User: How does this antibody Fv sit on its target, a ribosome hibernation promoting factor from Candidatus Aminicenantes?

Target: MEVKFTSRGADLPAKAKDYCQRRIKTLEKKLKSLMEINVVYNSEKYRHRVELKVRWKGGLVTVEAENEDLLTSFGEAFDQLEKRLRKEKEKQREKKRRASKGKERPVSETQEFPPAPKRVIPSHDFSLKPMDLEEAIFQMESKRRDVFLFFNQTNGRWNVVYRRRDGHFGLINPE

Starting design: VH: EVQLVESGGGLVQPGKSLKLSCEASGFDFEDYSMHWVRQAPGRGLESVAYIGQDPSDTKYADAVKGRFTVSRDNAKNLLFLQMNILKSEDTAMYYCARAGLGLDYWGQGTMVTVSS VL: DIQMTQSPSSLPASLGDRVTINCQASQDILKFLNWYQQKPGKAPKLLIYYASKLADGVPSRFSGSGSGRDSSFTISSLESEDIGSYYCQQDYTLPVTFGPGTKLEIK

A model of the two together, with the target as the first chain:
Amino acid sequence: MEVKFTSRGADLPAKAKDYCQRRIKTLEKKLKSLMEINVVYNSEKYRHRVELKVRWKGGLVTVEAENEDLLTSFGEAFDQLEKRLRKEKEKQREKKRRASKGKERPVSETQEFPPAPKRVIPSHDFSLKPMDLEEAIFQMESKRRDVFLFFNQTNGRWNVVYRRRDGHFGLINPE
Amino acid sequence: EVQLVESGGGLVQPGKSLKLSCEASGFDFEDYSMHWVRQAPGRGLESVAYIGQDPSDTKYADAVKGRFTVSRDNAKNLLFLQMNILKSEDTAMYYCARAGLGLDYWGQGTMVTVSS
Amino acid sequence: DIQMTQSPSSLPASLGDRVTINCQASQDILKFLNWYQQKPGKAPKLLIYYASKLADGVPSRFSGSGSGRDSSFTISSLESEDIGSYYCQQDYTLPVTFGPGTKLEIK
Repeated sequence: MEVKFTSRGADLPAKAKDYCQRRIKTLEKKLKSLMEINVVYNSEKYRHRVELKVRWKGGLVTVEAENEDLLTSFGEAFDQLEKRLRKEKEKQREKKRRASKGKERPVSETQEFPPAPKRVIPSHDFSLKPMDLEEAIFQMESKRRDVFLFFNQTNGRWNVVYRRRDGHFGLINPE
Repeated sequence: EVQLVESGGGLVQPGKSLKLSCEASGFDFEDYSMHWVRQAPGRGLESVAYIGQDPSDTKYADAVKGRFTVSRDNAKNLLFLQMNILKSEDTAMYYCARAGLGLDYWGQGTMVTVSS
Repeated sequence: DIQMTQSPSSLPASLGDRVTINCQASQDILKFLNWYQQKPGKAPKLLIYYASKLADGVPSRFSGSGSGRDSSFTISSLESEDIGSYYCQQDYTLPVTFGPGTKLEIK
């Protein structure tokens, strides 16, 4: 497995490179089919942008993150990469399962909304477009909402994502 | 249960050689960069050598360049420091340390005394 | 190589005092700075990494801050077991380098 580092605007700090190498080693142990990882670091004033380009048996995966804090940008990029690779591996398992069963079709649960709201104030700002959790969070934040109803394409069910008081996100998944 | 155990220290004459060893256990040794750090009696900490996960990736403090060689045997979980042309200034406690979030695990040290 | 300095070199303090140790690097090291405690006769112990993050098992009375060239380390309320020497260390470039140390003593 090959690892390449590219930096622009500033040299990649020794600690950041060491961090990358450890995260890559952990990924390699979990996902035996990794072939190549390109780590691209861009420094521009107070912004640190990290792009990870990964080639594995399942194809090519690219993720990126940007943060004011250098090590946080690397951490977020690798966290996204792990999520993306897990998702891609799960697609392969689901494809195999469908092929082996022959008769089983993708199952769409009856579309159900979450339990009725406790307060009755009409809301028209939700999406019927299937999306994953990350996109739902992005939509909720870009529309400055505290709650967002979406059809989660990852599990094939209606989910609600919401902003918690502690600043984290909550997820309601009715099964 | 991470452990690092140094050995090979002792009393040597100037100009002679000595090889230190560090045995690692309780973690995947090959996944970590390693450091040798020394401390002269009554003095502060001084970095001596670095070796990466890739054994060819090495760095040395200026005071020891050309005289000391760091190496590792990942199959045996061993870190080494070959010290040649020893000087009285090299008298110190020598520690091996694992590079995690910082130097997060250290051995107990092995004492090297260079005296005529 | 990046040179590290510390002040003060020696720090007598009373139990319960708020103690601050400063560290300067010869160039910008972002937040790639660690703090170590060394008790007499013992190996150093990592307390703070990445300028401000506590290592596992380190009491919350210890803290660190800073970025760029300047960093500081604080003990909010000095306890008797905090006697020892304290070192800052950069891991921005190799070889890593340590500050000269600060000896913390109880009056």

Reply: The structures and binding effects here are model predictions, so experiments might disagree. Numbering is sequential along each chain, and residues not marked heavy or light are the target's.

The heavy chain follows a target helix. Heavy D28 and D31 form salt bridges with K29, heavy Y32 lies against R22, and heavy Q53 against Q21. Heavy S33 hydrogen-bonds to D18, and the CDR-H3 backbone to K15 and R22. The light chain covers P13 to K15 and D69 to L71. This design is our first reference.

User: Does light T93L damage the interface?

Reply: Yes, predicted binding suffers, so the reference stays. Both threonine and leucine only graze A14, and the contacts don't explain the loss.

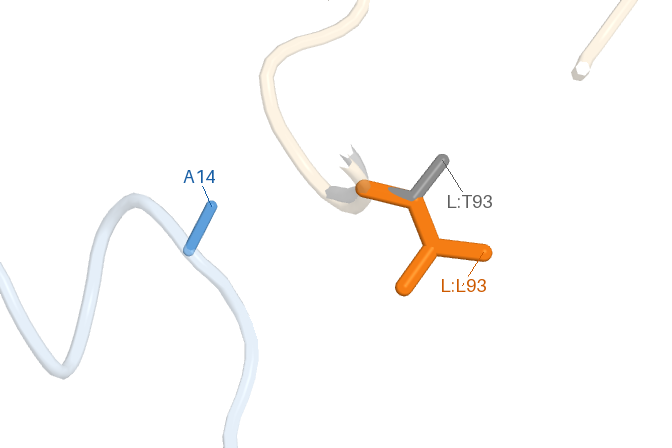
Light T93L beside target A14, with the old side chain gray, the new one orange and the target blue. Here and below, any dashes link polar atoms that lie close in one sampled model; the description keeps to bonds found in a majority of the models.

User: What's the effect of heavy Q53L with light F32L?

Reply: Positive, as modelled, and this becomes the reference. Heavy L53 still meets Q21, light L32 still meets P13, K15 and L70, and heavy E30 gains a salt bridge to K29. That bridge may help, but neither mutation can be credited alone.

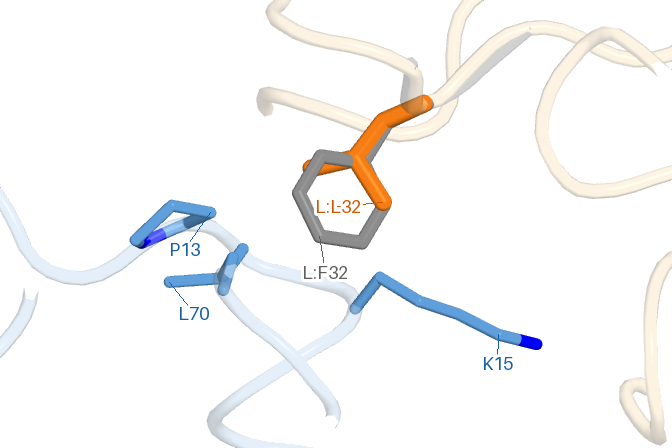
Light F32L with target P13, K15 and L70.

User: Should light L32K with light Y92N be considered a gain-of-binding variant?

Reply: No, it is predicted to lose heavily and is dropped. No reliable pose emerges. Both original residues rest against P13, so polar replacements may spoil that packing, and the lysine could repel K15.

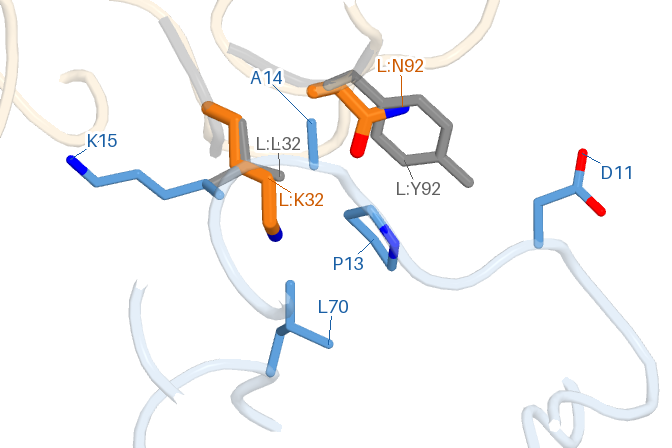
Light L32K and Y92N overlaid on the reference pose near target P13, A14, K15 and L70.

User: Does heavy L53Q with light Y92F and L94K impair binding?

Reply: Yes, severely in the prediction, so the reference stands. The variant cannot be placed with confidence. Light L94 had packed against A14, where a charge may fit poorly, though this round cannot separate the three mutations.

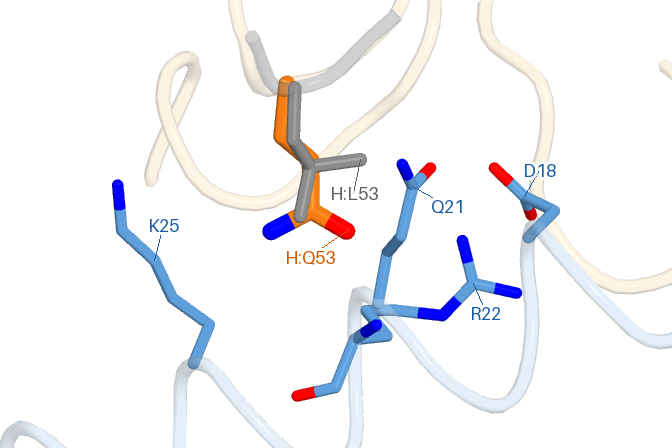
Heavy L53Q overlaid on the reference pose near target Q21 and K25.

User: Can you tell me whether heavy D31I harms the interface?

Reply: It likely benefits binding, and it is carried forward. This CDR-H1 position trades a salt bridge with K29 for packing against R22 and K25, whose long hydrocarbon stems plausibly suit isoleucine. Heavy D28 and E30 still pair with K29, although heavy E30 loses contact with K25, and light L30 with L70.

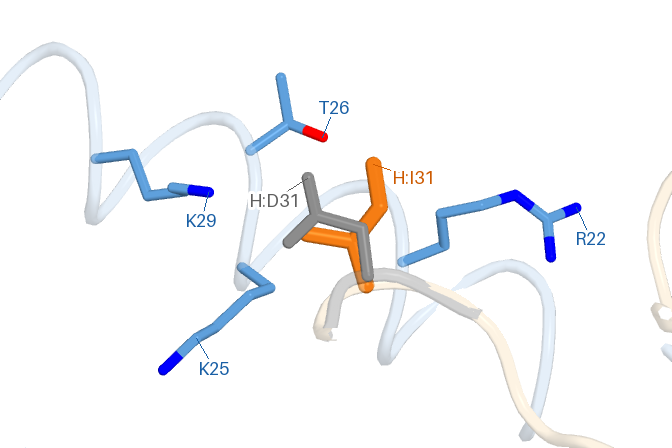
Heavy D31I with target R22, K25 and K29.

User: What's the effect of heavy A99W with light L32F and L94A?

Reply: Neutral, by prediction, so none is kept. Heavy W99 retains the backbone hydrogen bond to R22 and adds packing against A14, K15 and D18. Light F32 adds L71, while light A94 nearly loses A14. Gains and losses may cancel.

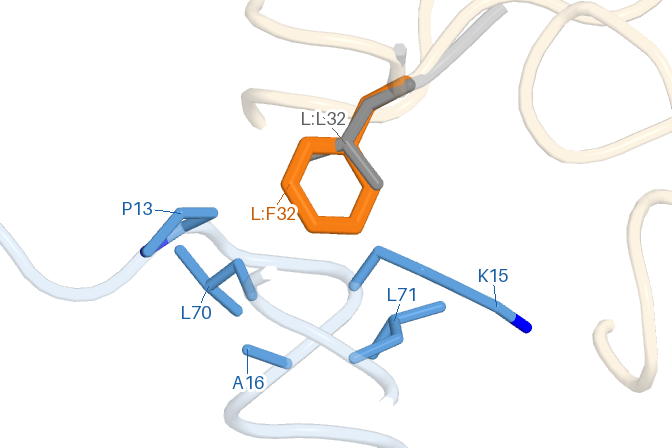
Light L32F with target P13, K15, L70 and L71.

User: Does heavy A99W with light K31L and Y50N count as a gain?

Reply: Yes, it gains predicted binding and becomes the reference. Heavy W99 again covers A14, K15 and D18. Light L31 packs against D69, which the lysine had only brushed in the previous reference. Light N50 keeps the hydrogen bond to D69 but sheds the tyrosine's packing and its bonds to the L70 and L71 backbone.

Elsewhere, light L30 reaches H48, light L32 swaps L70 for L71, and heavy L101 loses its backbone bond to K15. The new packing may outweigh the losses, but the credit belongs to the set.

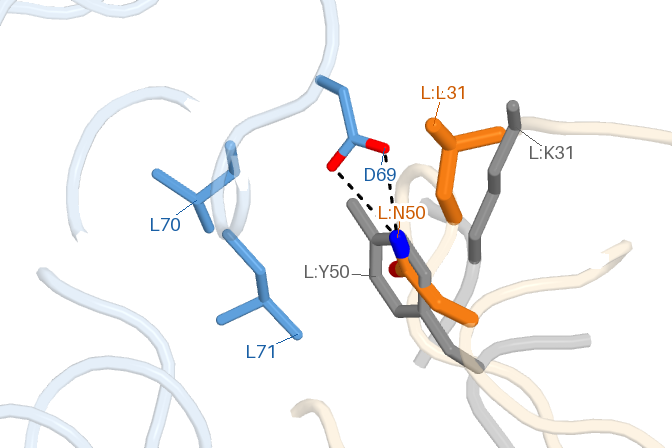
Light Y50N and K31L with target D69, L70 and L71.

User: Do heavy L101F and light Y92F impair binding?

Reply: No, computed binding is left intact, and the reference is unchanged. Heavy L101 only skimmed K15, whereas the phenylalanine meets Y19. Light F92 preserves the P13 packing and the backbone bond to A14, suggesting the tyrosine hydroxyl is dispensable.

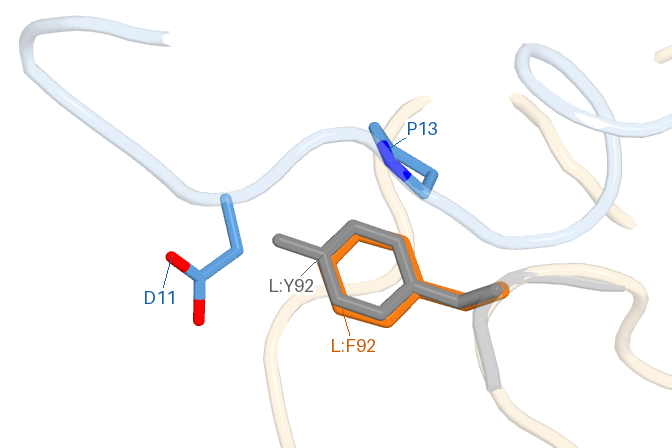
Light Y92F with target D11 and P13.

User: Would heavy S33T with light D91I damage the interface?

Reply: Yes, modelled binding suffers, and both are discarded. Heavy T33 still bonds to D18, and light I91 keeps the packing and backbone bond with K15, but light L32 loses its K15 contact. The branched side chains might crowd this area.

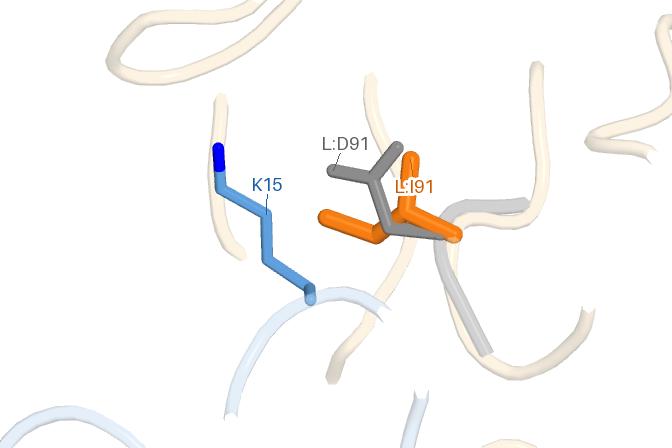
Light D91I with target K15.

User: How does heavy I31W affect binding?

Reply: Neutrally, in the prediction, so isoleucine stays. Tryptophan lies against K25 and K29, hydrogen-bonds to T26 and makes a backbone bond to R22. However, heavy D28 and E30 both lose their salt bridges to K29, which may offset the new contacts.

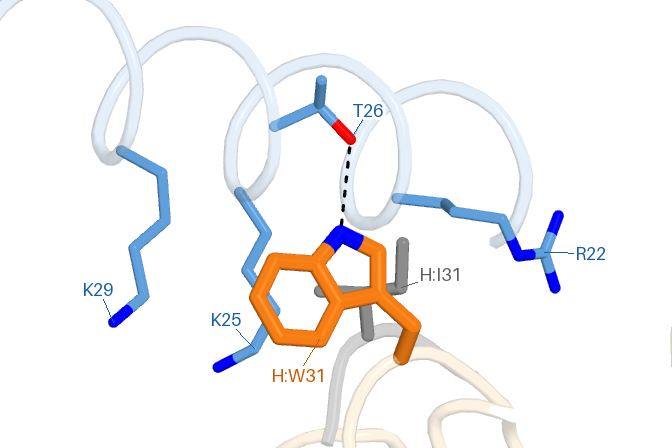
Heavy I31W with target R22, K25, T26 and K29.

User: Is light K53S a gain-of-binding variant?

Reply: No, its expected effect is neutral, and it isn't adopted. This CDR-L2 lysine hardly reaches D69 and serine makes no lasting contact, so little seems at stake.

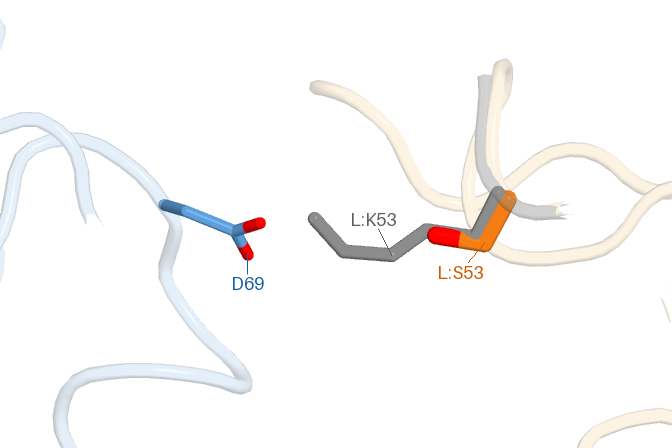
Light K53S near target D69.

User: Does heavy S33N impair binding?

Reply: No, predicted binding holds, and so does the reference. Asparagine keeps the hydrogen bond to D18 and adds one to Q21, while heavy G100 gains a backbone bond to R22. Extra hydrogen bonds may bring little because they replace bonds to water.

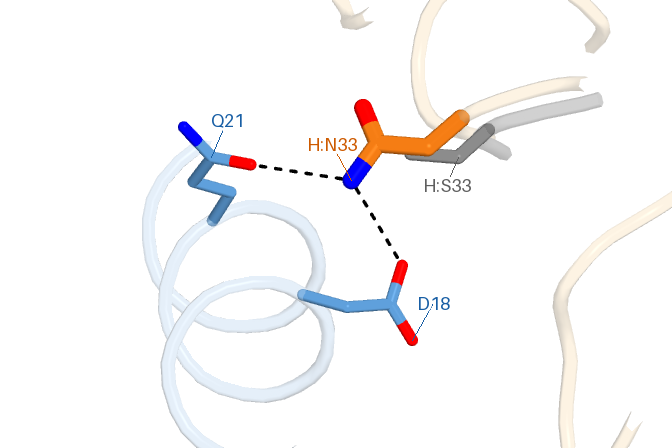
Heavy S33N with target D18 and Q21.

User: Would heavy S33R with light D91W hurt the interface?

Reply: Yes, binding is predicted to suffer greatly, and the pair is dropped. There is no dependable pose to read contacts from. The small originals sat against D18 and K15, respectively, so these much larger residues may not fit.

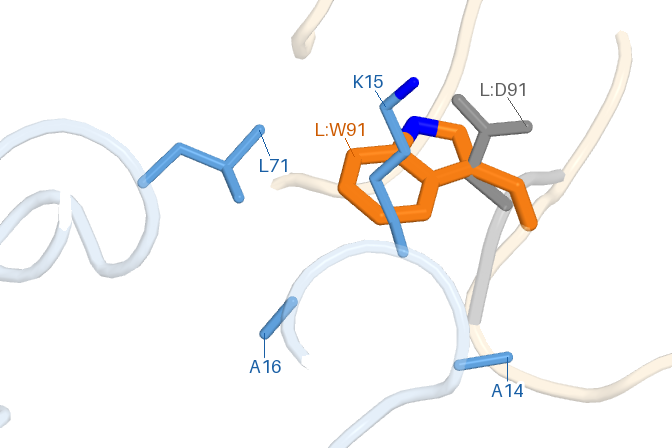
Light D91W overlaid on the reference pose near target A14, K15 and L71.

User: What's the effect of heavy W99D with light L31Y?

Reply: Negative, as computed, so neither is kept. Heavy D99 gains a salt bridge to K15 but gives up the tryptophan's packing and puts a negative charge near D18. Light Y31 meets D69 as leucine did. Heavy G100 gains a backbone bond to R22, heavy L101 meets Y19, and light D91 pairs with K15, yet lost packing and repulsion plausibly dominate.

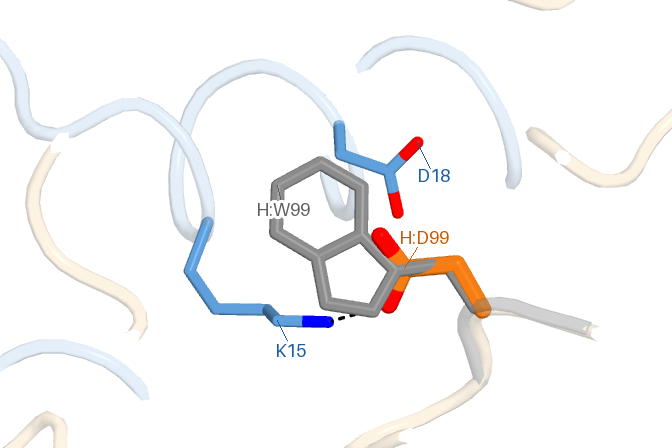
Heavy W99D with target K15 and D18.

User: Should heavy Y32M with heavy G102L be considered a gain?

Reply: No, the predicted loss is large, and the reference stays. Heavy M32 still meets R22, but heavy L102 lacks even the glycine's faint contact with K15. The pose shifts, and heavy L101 reaches Y19. CDR-H3 may need glycine's compactness, or R22 may prefer an aromatic partner.

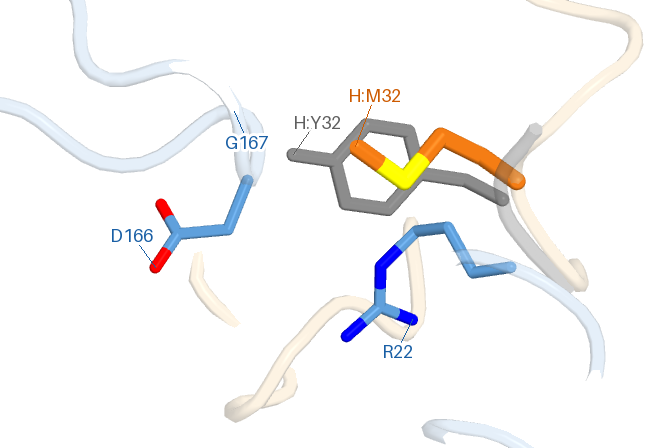
Heavy Y32M with target R22, D166 and G167.

User: Does heavy L53N with light Y92K impair binding?

Reply: No, modelled binding stays about level, and neither is adopted. Heavy N53 keeps K25 and exchanges packing against Q21 for a hydrogen bond to its backbone. Light K92 loses P13 but retains the backbone bond to A14, which may matter more than the ring.

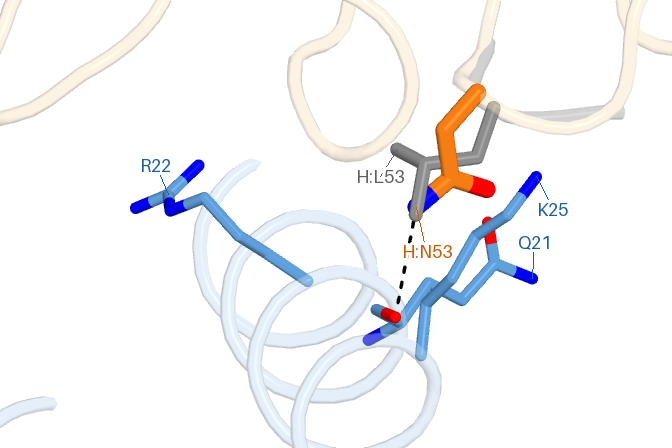
Heavy L53N with target Q21, R22 and K25.

User: Which design is best overall, and what does this target want?

Reply: The reference from round seven, predicted to bind far better than the start. It carries heavy D31I, Q53L and A99W with light K31L, F32L and Y50N.

Final design: VH: EVQLVESGGGLVQPGKSLKLSCEASGFDFEIYSMHWVRQAPGRGLESVAYIGLDPSDTKYADAVKGRFTVSRDNAKNLLFLQMNILKSEDTAMYYCARWGLGLDYWGQGTMVTVSS VL: DIQMTQSPSSLPASLGDRVTINCQASQDILLLLNWYQQKPGKAPKLLIYNASKLADGVPSRFSGSGSGRDSSFTISSLESEDIGSYYCQQDYTLPVTFGPGTKLEIK

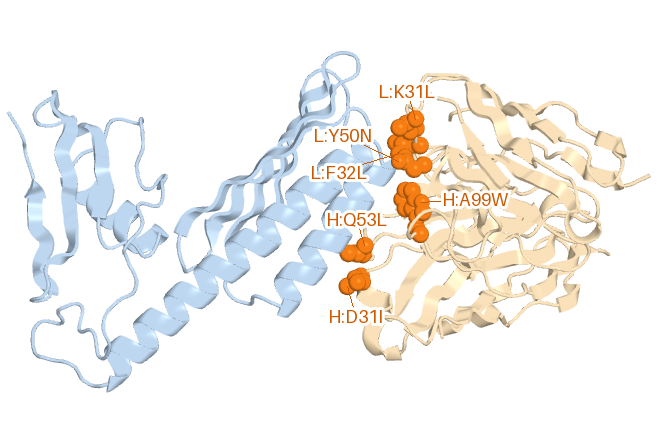
The final complex, with the target pale blue, the binder pale orange and side chains changed from the start as orange spheres.

The predictions favor hydrophobic packing along the target's charged helix: heavy I31 against R22 and K25, the one gain traced to a single mutation, and heavy W99 across A14, K15 and D18. Acidic heavy D28 and E30 pair with K29, heavy Y32 meets R22, and a small polar residue at heavy 33 bonds to D18.

On the light chain, they favor leucines at 31 and 32 with asparagine at 50, covering P13, K15, D69 and L71. Light 91 and 92 supply backbone bonds to K15 and A14, and light L94 packs against A14. Heavy 53, light 53 and light 92 appear more tolerant.

The predictions disfavor light T93L. Judging only from combined mutations, they also argue against lysine at light 32 or 94, an acid at heavy 99, losing the ring at heavy 32, and bulky residues at heavy 33, heavy 102 or light 91.